# Aromatics, methionines and charges: a minibinder for a winged helix-turn-helix regulator

This site posed a problem of mixed chemistry. Aromatic and methionine side chains lay close to arginines and carboxylates, so a binder had to cover greasy surface without leaving charged groups stranded. The target was a winged helix-turn-helix transcriptional regulator from Actinomycetes, and the binder was a 93-residue miniprotein.

Target sequence: MALPRTYESQNCSIARSLEVVGDRWTLLVIRSAFEGVRRFDDFQDVLGVARNVLTDRLNRLCDEGIMRRVPYQVRPERHEYRLTRKGVELWPAMMTLLMWGDRHYAPEGAPGDRRPSGL

Starting binder: GKPLSPRAKAAFESILEAVKDDPVVRFFMKETYDDLKEHPGDPKIRRAAVKNVGAYLLSQKIKAALAASDDDDFDTDGLNLLDDEREARRLLD

The two are predicted to dock like this:
């Protein structure tokens, strides 16, 4: 019996996770939250994303229990967005993705094998 | 470039010993250390090392926080990657 070479979305936990976090902006919102960003306008400033897109992503993260709204002002009512325990549990996956990306794609990380030839 | 400082070498060697039974984290930290040893004066490599050590430090805080609480009142105050990147910068200075 051959092992599957790919995972189908119905039976793959990575695919199920991608239904929640699998677009570009959602993981970047989460990364910004790990950097201490909590307020809508600060997320928008950091990410440069359209307001309606950010609204949708933050609503979905809250609906999934990855983030929660925490009031900090009453008039007008204003909220912070904070990671929950479920959200913080994503850090090991975020960490390894960050390290892999820094190694292979980031100009701030180590470029590949661009060492001078000693030959 | 100037050689990697004794403080930075000690920090990496301590981290690699601490993660010897975690092959995924050890792999990334070993690659980070090797890159920095090979190009100690390269600011891009140094910035990446600071980011990677900072991420490792946050992981340790998260492990401790998750172990300390099993309930819904979990608090993420004090979990801020930028704080850990500042500490990583001091360690690698």
């Amino acid at each position: 019996m051959a092992l599957p070479r790919t995972y189908e979305s119905q039976n793959c936990s990575i695919a199920r996770s991608l239904e929640v976090v699998g677009d570009r902006w959602t993981l970047l919102v989460i990364r910004s939250a790990f950097e201490g960003v909590r307020r809508f306008d600060d997320f928008q400033d950091v990410l440069g994303v359209a307001r309606n897109v950010l609204t949708d992503r933050l609503n979905r993260l809250c609906d999934e229990g990855i983030m929660r709204r925490v009031p900090y002002q009453v008039r007008p009512e204003r909220h912070e967005y904070r990671l929950t325990r479920k959200g913080v549990e994503l850090w090991p996956a975020m960490m390894t993705l960050l390290m892999w990306g820094d190694r292979h794609y980031a100009p701030e990380g180590a470029p590949g094998d661009r060492r001078p030839s000693g030959l | 470039g100037k050689p990697l400082s004794p403080r930075a070498k000690a920090a990496f060697e301590s981290i690699l010993e601490a993660v010897k039974d975690d092959p995924v984290v050890r792999f990334f930290m070993k690659e980070t250390y090797d890159d920095l040893k090979e190009h100690p004066g390269d600011p891009k490599i140094r910035r990446a090392a600071v980011k990677n050590v900072g991420a490792y430090l946050l992981s340790q805080k998260i492990k401790a926080a998750l172990a300390a609480s099993d309930d819904d009142d979990f608090d993420t105050d004090g979990l801020n990657l930028l704080d850990d990147e500042r500490e990583a910068r001091r360690l690698l200075d």

All structures were predicted, and every effect on binding was computed from them rather than measured.

In the starting model, the binder's helix 2 lay against the target's Met99, Trp100 and Arg103, and helix 3 ran across Met95 and Trp91 to Arg85. A loop then passed the target's Arg82 and Arg38 and led into helix 4, beside its Phe34 and Glu35. Each trial made replacements in the baseline, the best design up to that point, and was compared with it.

## Helix 3 and the edges of the site

Trial 1 combined E38I, S59T and L82F, and gave a poorer predicted binder. Binder position 38, in helix 2, had no steady contact before or after. In helix 3, Thr59 kept the serine's hydrogen bond to the target's Trp91 and added packing, while Phe82 in helix 4 reached beyond the target's Glu35 to Pro116 and Leu119. These added contacts did not explain the decline.

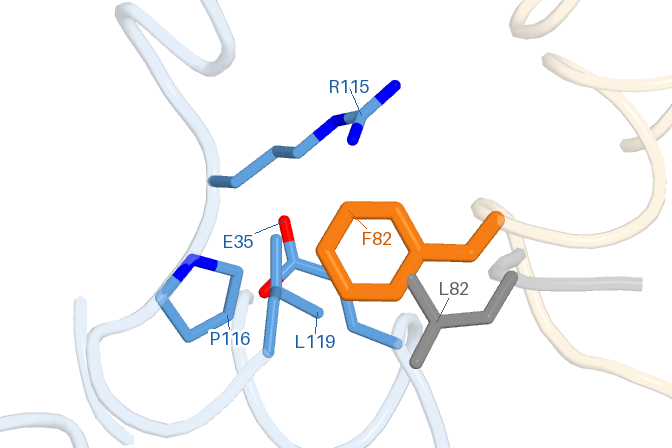
L82F, with the old side chain in gray, the new one in orange, and the target's Glu35, Arg115, Pro116 and Leu119 in blue. In every panel, a dashed line is a polar contact in that particular model; some don't hold up in repeat predictions, and the text doesn't count them.

Trial 2, L66I, left predicted binding about the same. Late in helix 3, Leu66 had packed against the target's Arg85 and Glu89 and made a backbone hydrogen bond to Arg85. Isoleucine only grazed both, which suggested that this patch contributed little in the starting design.

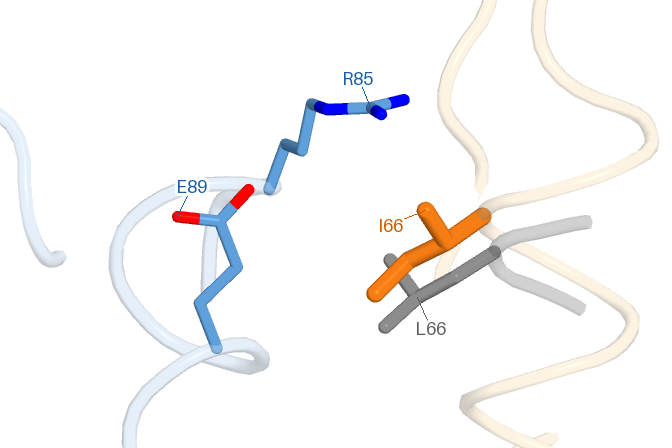
L66I beside the target's Arg85 and Glu89.

K44T, in trial 3, was predicted to be harmless. Lys44, at the other end of helix 3, had rested against the target's Glu108, whereas the shorter threonine found no steady partner. That contact appeared dispensable.

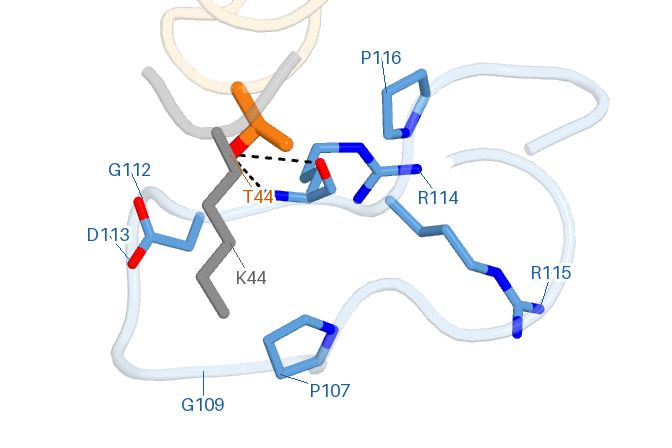
K44T with target residues including Pro107, Gly109, Asp113 and Arg114.

Trial 4 paired K44E with L79Y and underperformed in silico. Glu44 lay against the target's Ala110 instead of Glu108, and Tyr79, in the binder's loop, only brushed the target's Phe34, Arg38 and Val88. A carboxylate near the target's Glu108 and Asp113 may have been unwelcome, but the tyrosine could equally have been responsible.

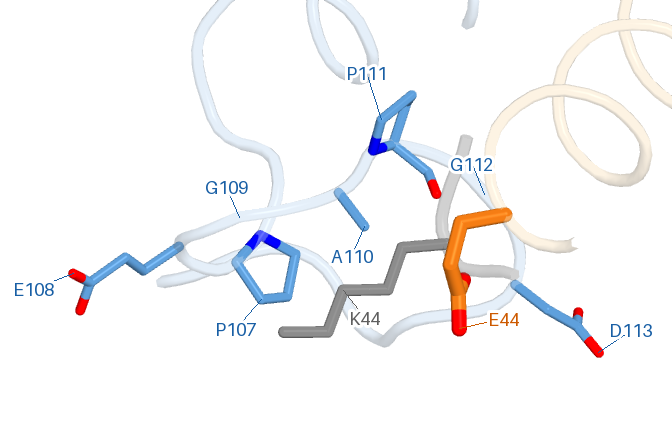
K44E beside the target segment from Pro107 to Asp113.

With K44N and S69E in trial 5, predicted binding was essentially unchanged. Neither new residue held a steady contact. The backbone hydrogen bond from the loop's Ser69 to the target's Arg85 disappeared, but the binder's Ala68 formed one instead, perhaps compensating. The baseline was still the starting design.

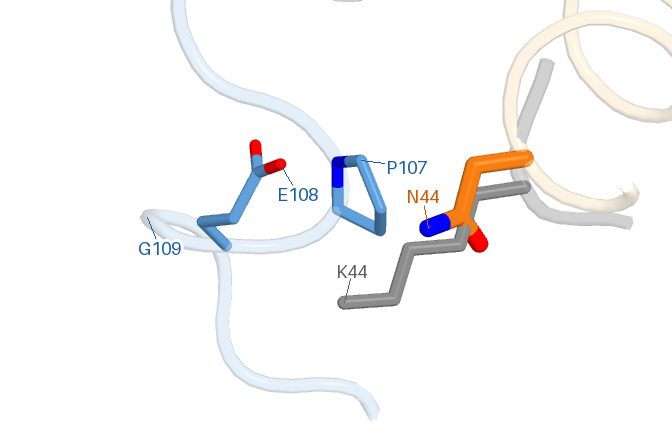
K44N near the target's Pro107, Glu108 and Gly109.

## The target's tryptophans and methionines

Trial 6 introduced A55H and L81K, and predicted binding was weaker. In helix 3, His55 still packed against the target's Trp91 and Met95 and reached Leu98, but lost the alanine's backbone hydrogen bond to Trp91. In helix 4, Lys81 kept the leucine's backbone bond to the target's Phe34 and its packing on Glu35 and Trp91. Both replacements put polar groups beside the indole, and the cost of burying either could have accounted for the result.

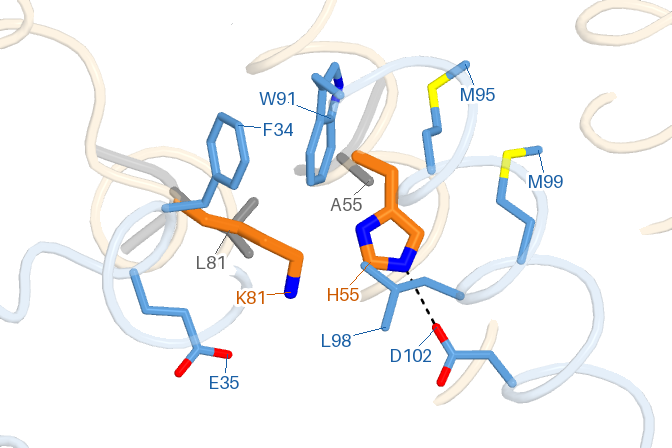
A55H and L81K with target residues including Phe34, Glu35, Trp91, Met95 and Leu98.

V25F, in trial 7, was neutral in silico. Val25 in helix 2 had scarcely reached the target's Met95, while phenylalanine packed against both Met95 and Met99. Elsewhere the binder's Asp75 gained a salt bridge to the target's Arg82, and its Ala55 lost the hydrogen bond to Trp91, so gains and losses may have cancelled.

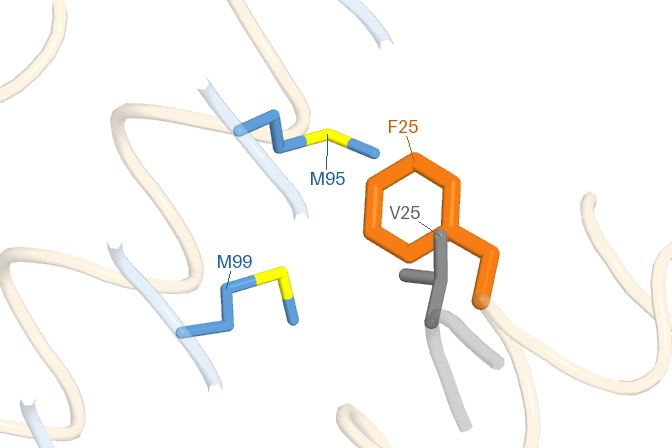
V25F beside the target's Met95 and Met99.

Trial 8, F28W with L81I, made no appreciable difference to predicted binding. In helix 2, Trp28 kept the phenylalanine's packing against the target's Met99 and Trp100 and extended to Arg103. Ile81 reproduced the leucine's contacts. Both positions seemed to tolerate a similar side chain, and the baseline stood.

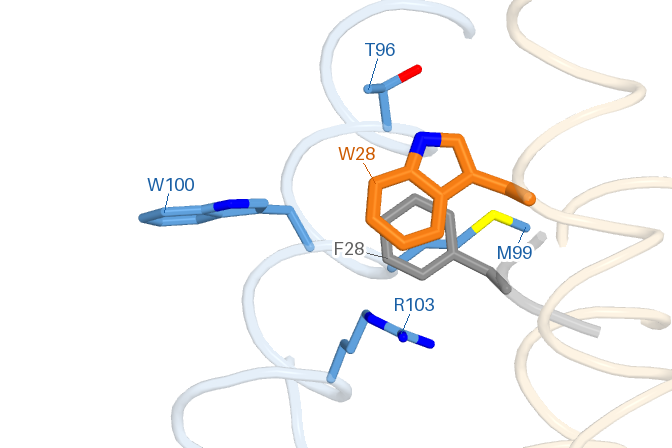
F28W with the target's Thr96, Met99, Trp100 and Arg103.

## The binder's loop and the charged rim

S69D, in trial 9, was predicted to be harmless. Aspartate kept the serine's backbone hydrogen bond to the target's Arg85 but formed no salt bridge. A main-chain interaction can be indifferent to its side chain, and this one appeared to be.

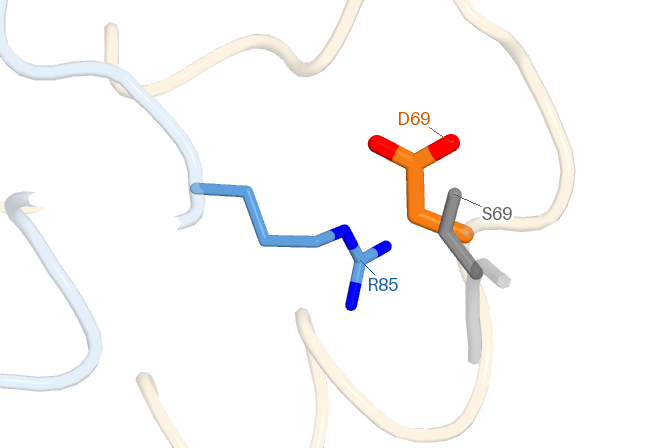
S69D beside the target's Arg85.

Trial 10 brought together F28Y, A48S and D70G, and outperformed the baseline in silico. Tyr28 packed against the target's Met99 and Trp100 as phenylalanine had, and loop position 70 remained barely in reach of Arg85. In helix 3, Ser48 made a hydrogen bond to the target's Asp102, where alanine had had no steady contact. A hydroxyl suits a carboxylate well, although its contribution was not isolated. All three replacements were carried forward.

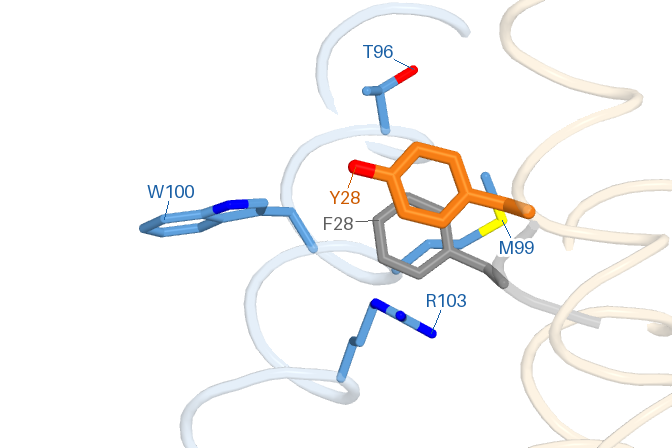
F28Y with the target's Thr96, Met99, Trp100 and Arg103.

Trial 11 made V25M, R47W and D77W, with predicted binding about level. Met25 packed against the target's Met95. In helix 3, Arg47 had sat close to the like charge of the target's Arg114, and tryptophan lay against Gly109 and Ala110 instead. In the loop, Trp77 gave up the aspartate's salt bridges to the target's Arg38 and Arg82, and the pose shifted. Relief of repulsion may have offset the lost ion pairs. None of these replacements was kept.

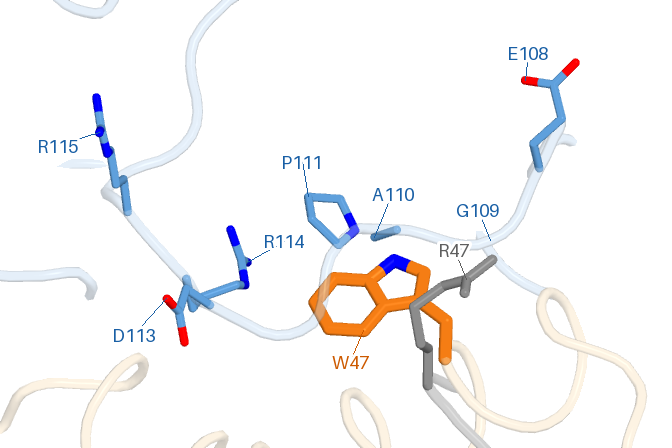
R47W with target residues including Gly109, Ala110, Arg114 and Arg115.

N52Y and T76D, in trial 12, produced a better predicted binder. In helix 3, Asn52 had simply packed against the target's Met99, while tyrosine also hydrogen-bonded to that residue's backbone and reached Asp102. In the loop, Thr76 had only packed against the target's Leu83. Aspartate added salt bridges to Arg38 and Arg82 and a hydrogen bond to the Leu83 backbone.

The binder's Leu58, Leu79 and Asn80 also gained contacts with the target's Phe34, Arg38 and Gly36, respectively. A carboxylate between arginines and a polar aromatic beside methionine were both plausible sources of the gain, and the pair entered the baseline together.

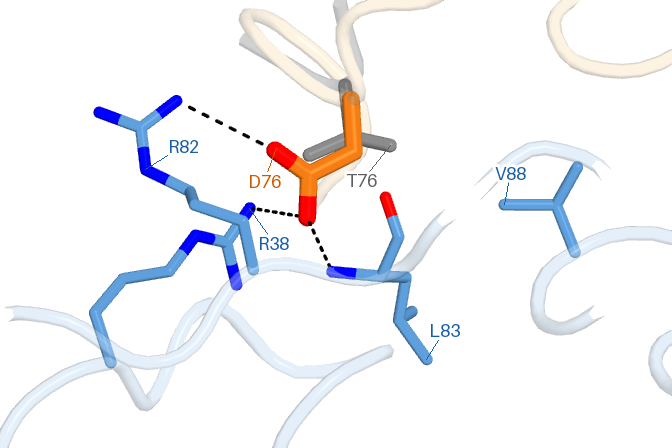
T76D with the target's Arg38, Arg82, Leu83 and Val88.

Trial 13, D77Q, left predicted binding where it was. By this stage the binder's Asp77 made only glancing contact with the target's Arg82, as did glutamine. Asp76 had apparently taken over the pairing with the arginines.

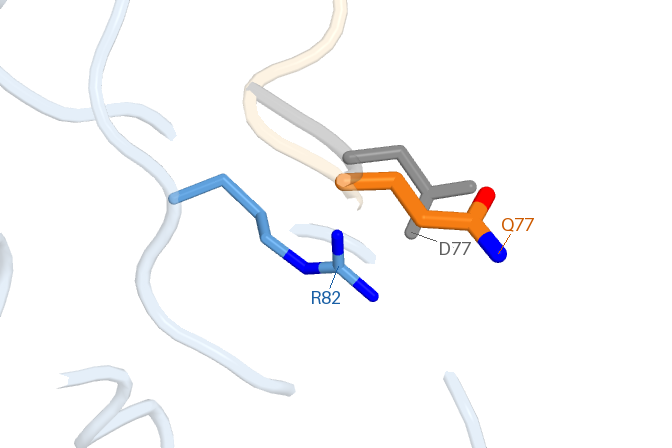
D77Q near the target's Arg82.

## Helix 2 and the contacts around the target's Phe34

M29F, in trial 14, was predicted to be helpful. Met29 in helix 2 had made no steady contact, whereas phenylalanine packed against the target's Met95. Aromatic rings sit well against methionine sulfur, and as the only replacement this one could take the credit. Placement seemed to matter, since phenylalanine at binder position 25 had reached the same methionine without net benefit in an earlier design. Phe29 joined the baseline.

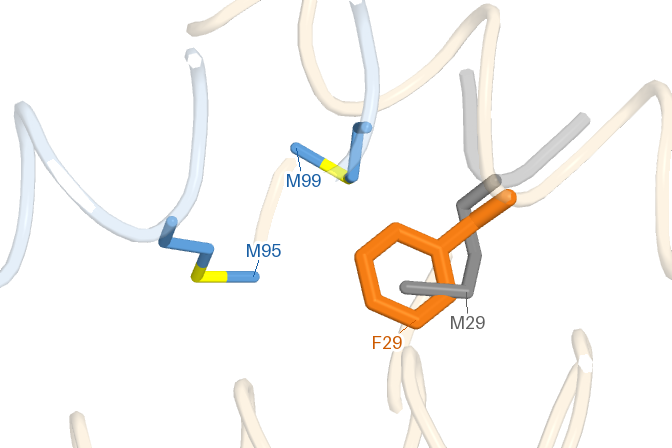
M29F beside the target's Met95 and Met99.

Trial 15 combined Y28F, K51D and L81V, and predicted binding was far weaker. Phe28 kept the tyrosine's packing partners. In helix 3, Lys51 had formed a salt bridge with the target's Asp102, and aspartate put a like charge there, although it paired with the target's Arg115. Val81 no longer packed against the target's Glu35, and the binder's Leu58 and Ile62 lost touch with Phe34. Repulsion and looser packing were both likely contributors.

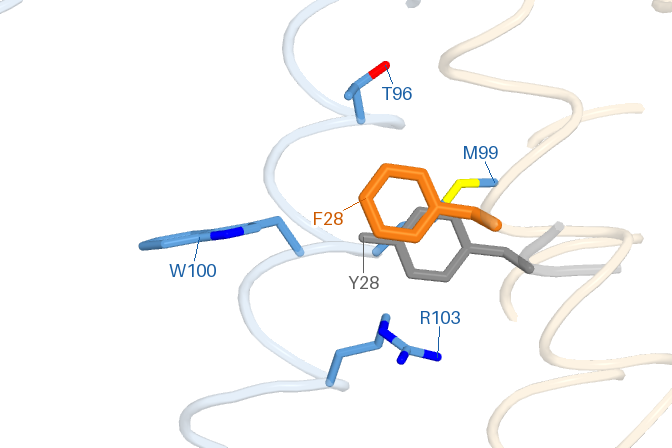
Y28F with the target's Thr96, Met99, Trp100 and Arg103.

Y28Q, E31V and F74Q, in trial 16, gave a much poorer predicted binder. Gln28 retained the target's Met99 but lost Trp100 and Arg103, and Val31, also in helix 2, could not make the glutamate's salt bridge to Arg103. The loop's Phe74 had packed against the target's Thr84, Arg85 and Val88, while glutamine only hydrogen-bonded to Arg82. The pose shifted, probably because both ends of the interface were disturbed at once.

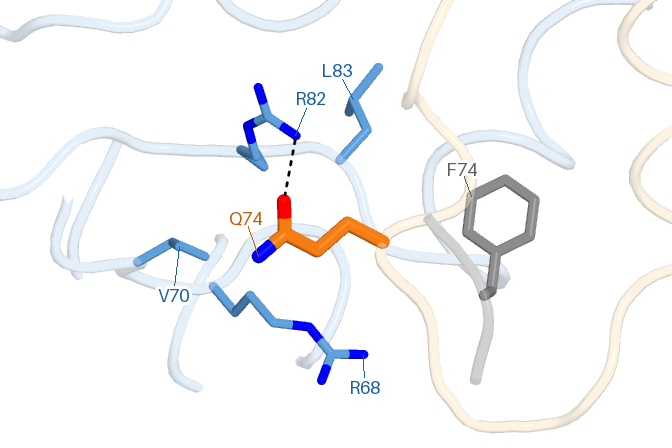
F74Q, with the old binder laid onto the new pose, near the target's Arg68, Val70, Arg82 and Leu83.

Trial 17 made F27L, L66I and L79E, and underperformed by a wide margin in silico. In helix 2, Leu27 lost the phenylalanine's packing against the target's Arg103. Ile66 let go of the target's Val88 and only grazed Arg85, and Glu79 lost the leucine's backbone hydrogen bond to Arg38. The pose moved, and the binder's Asp76 parted from the target's Arg82. L66I alone had been tolerated, which cast suspicion on the other two, though the baseline had changed since then.

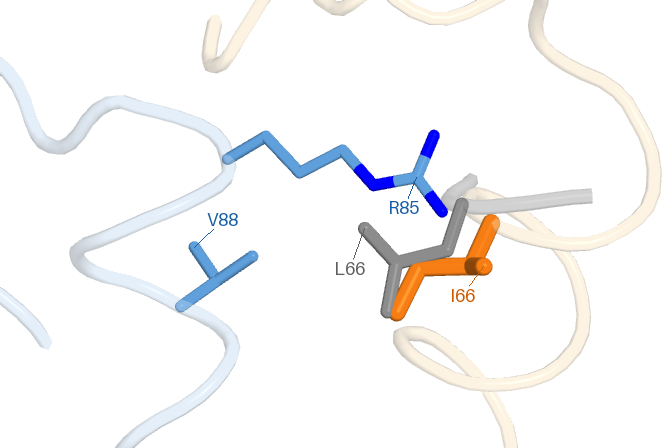
L66I beside the target's Arg85 and Val88.

Trial 18, L58I with L82F, was predicted to be harmful. In helix 3, Leu58 had spanned the target's Phe34 and Trp91, but isoleucine reached only Trp91, and the binder's Ala55 lost its hydrogen bond to that residue. Phe82 packed against the target's Glu35 as leucine had. The β-branched side chain may have fitted less well, but L82F had also featured in the predicted decline of trial 1, so neither could be singled out.

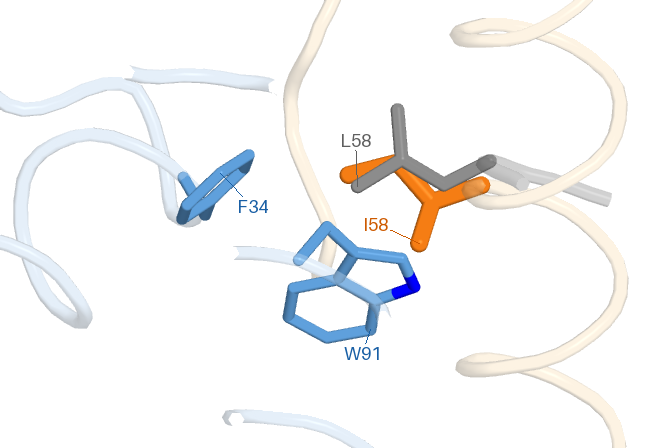
L58I with the target's Phe34 and Trp91.

## The interface as a whole

The best design was that of trial 14, carrying F28Y, M29F, A48S, N52Y, D70G and T76D. It was a far better predicted binder than the start, with a confidently modelled interface.

Final binder: GKPLSPRAKAAFESILEAVKDDPVVRFYFKETYDDLKEHPGDPKIRRSAVKYVGAYLLSQKIKAALAASGDDDFDDDGLNLLDDEREARRLLD

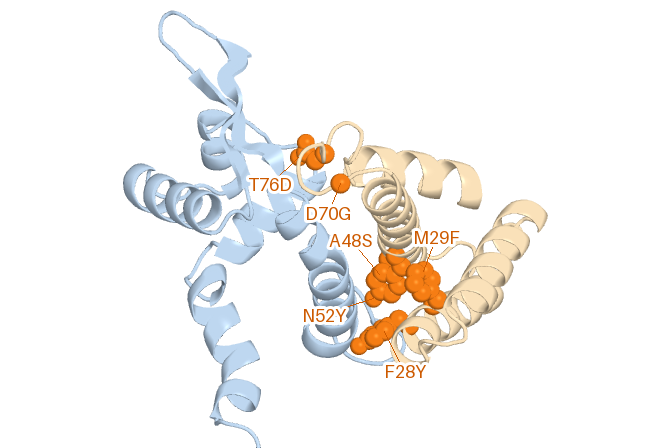
The whole final complex, with the target in pale blue, the binder in pale orange, and side chains that differ from the start as orange spheres.

The predictions favored a nonpolar center. The binder's Ala55, Leu58, Ile62 and Leu81 surrounded the target's Trp91, with Ser59 supplying a hydrogen bond. Aromatics at binder positions 27, 28, 29 and 52 covered the surface from the target's Met95 to Arg103, and Phe74 covered its Val88. Of these, only the benefit of Phe29 was isolated.

At the rim, the predictions favored complementary polar groups. The binder offered Asp76 to the target's Arg38 and Arg82, Glu31 to its Arg103, and Ser48, Lys51 and Tyr52 to its Asp102. Binder positions 44 and 69 accepted some variation, as did 77 once Asp76 was present.

The warnings all came from combined replacements and were therefore less certain. The predictions argued against bulky polar side chains beside the target's Trp91, an acid facing its Asp102, and loss of the binder's aromatics at 27, 28 and 74. They also favored keeping leucine at binder positions 58, 79 and 82, and a nonpolar side chain of leucine's size at 81.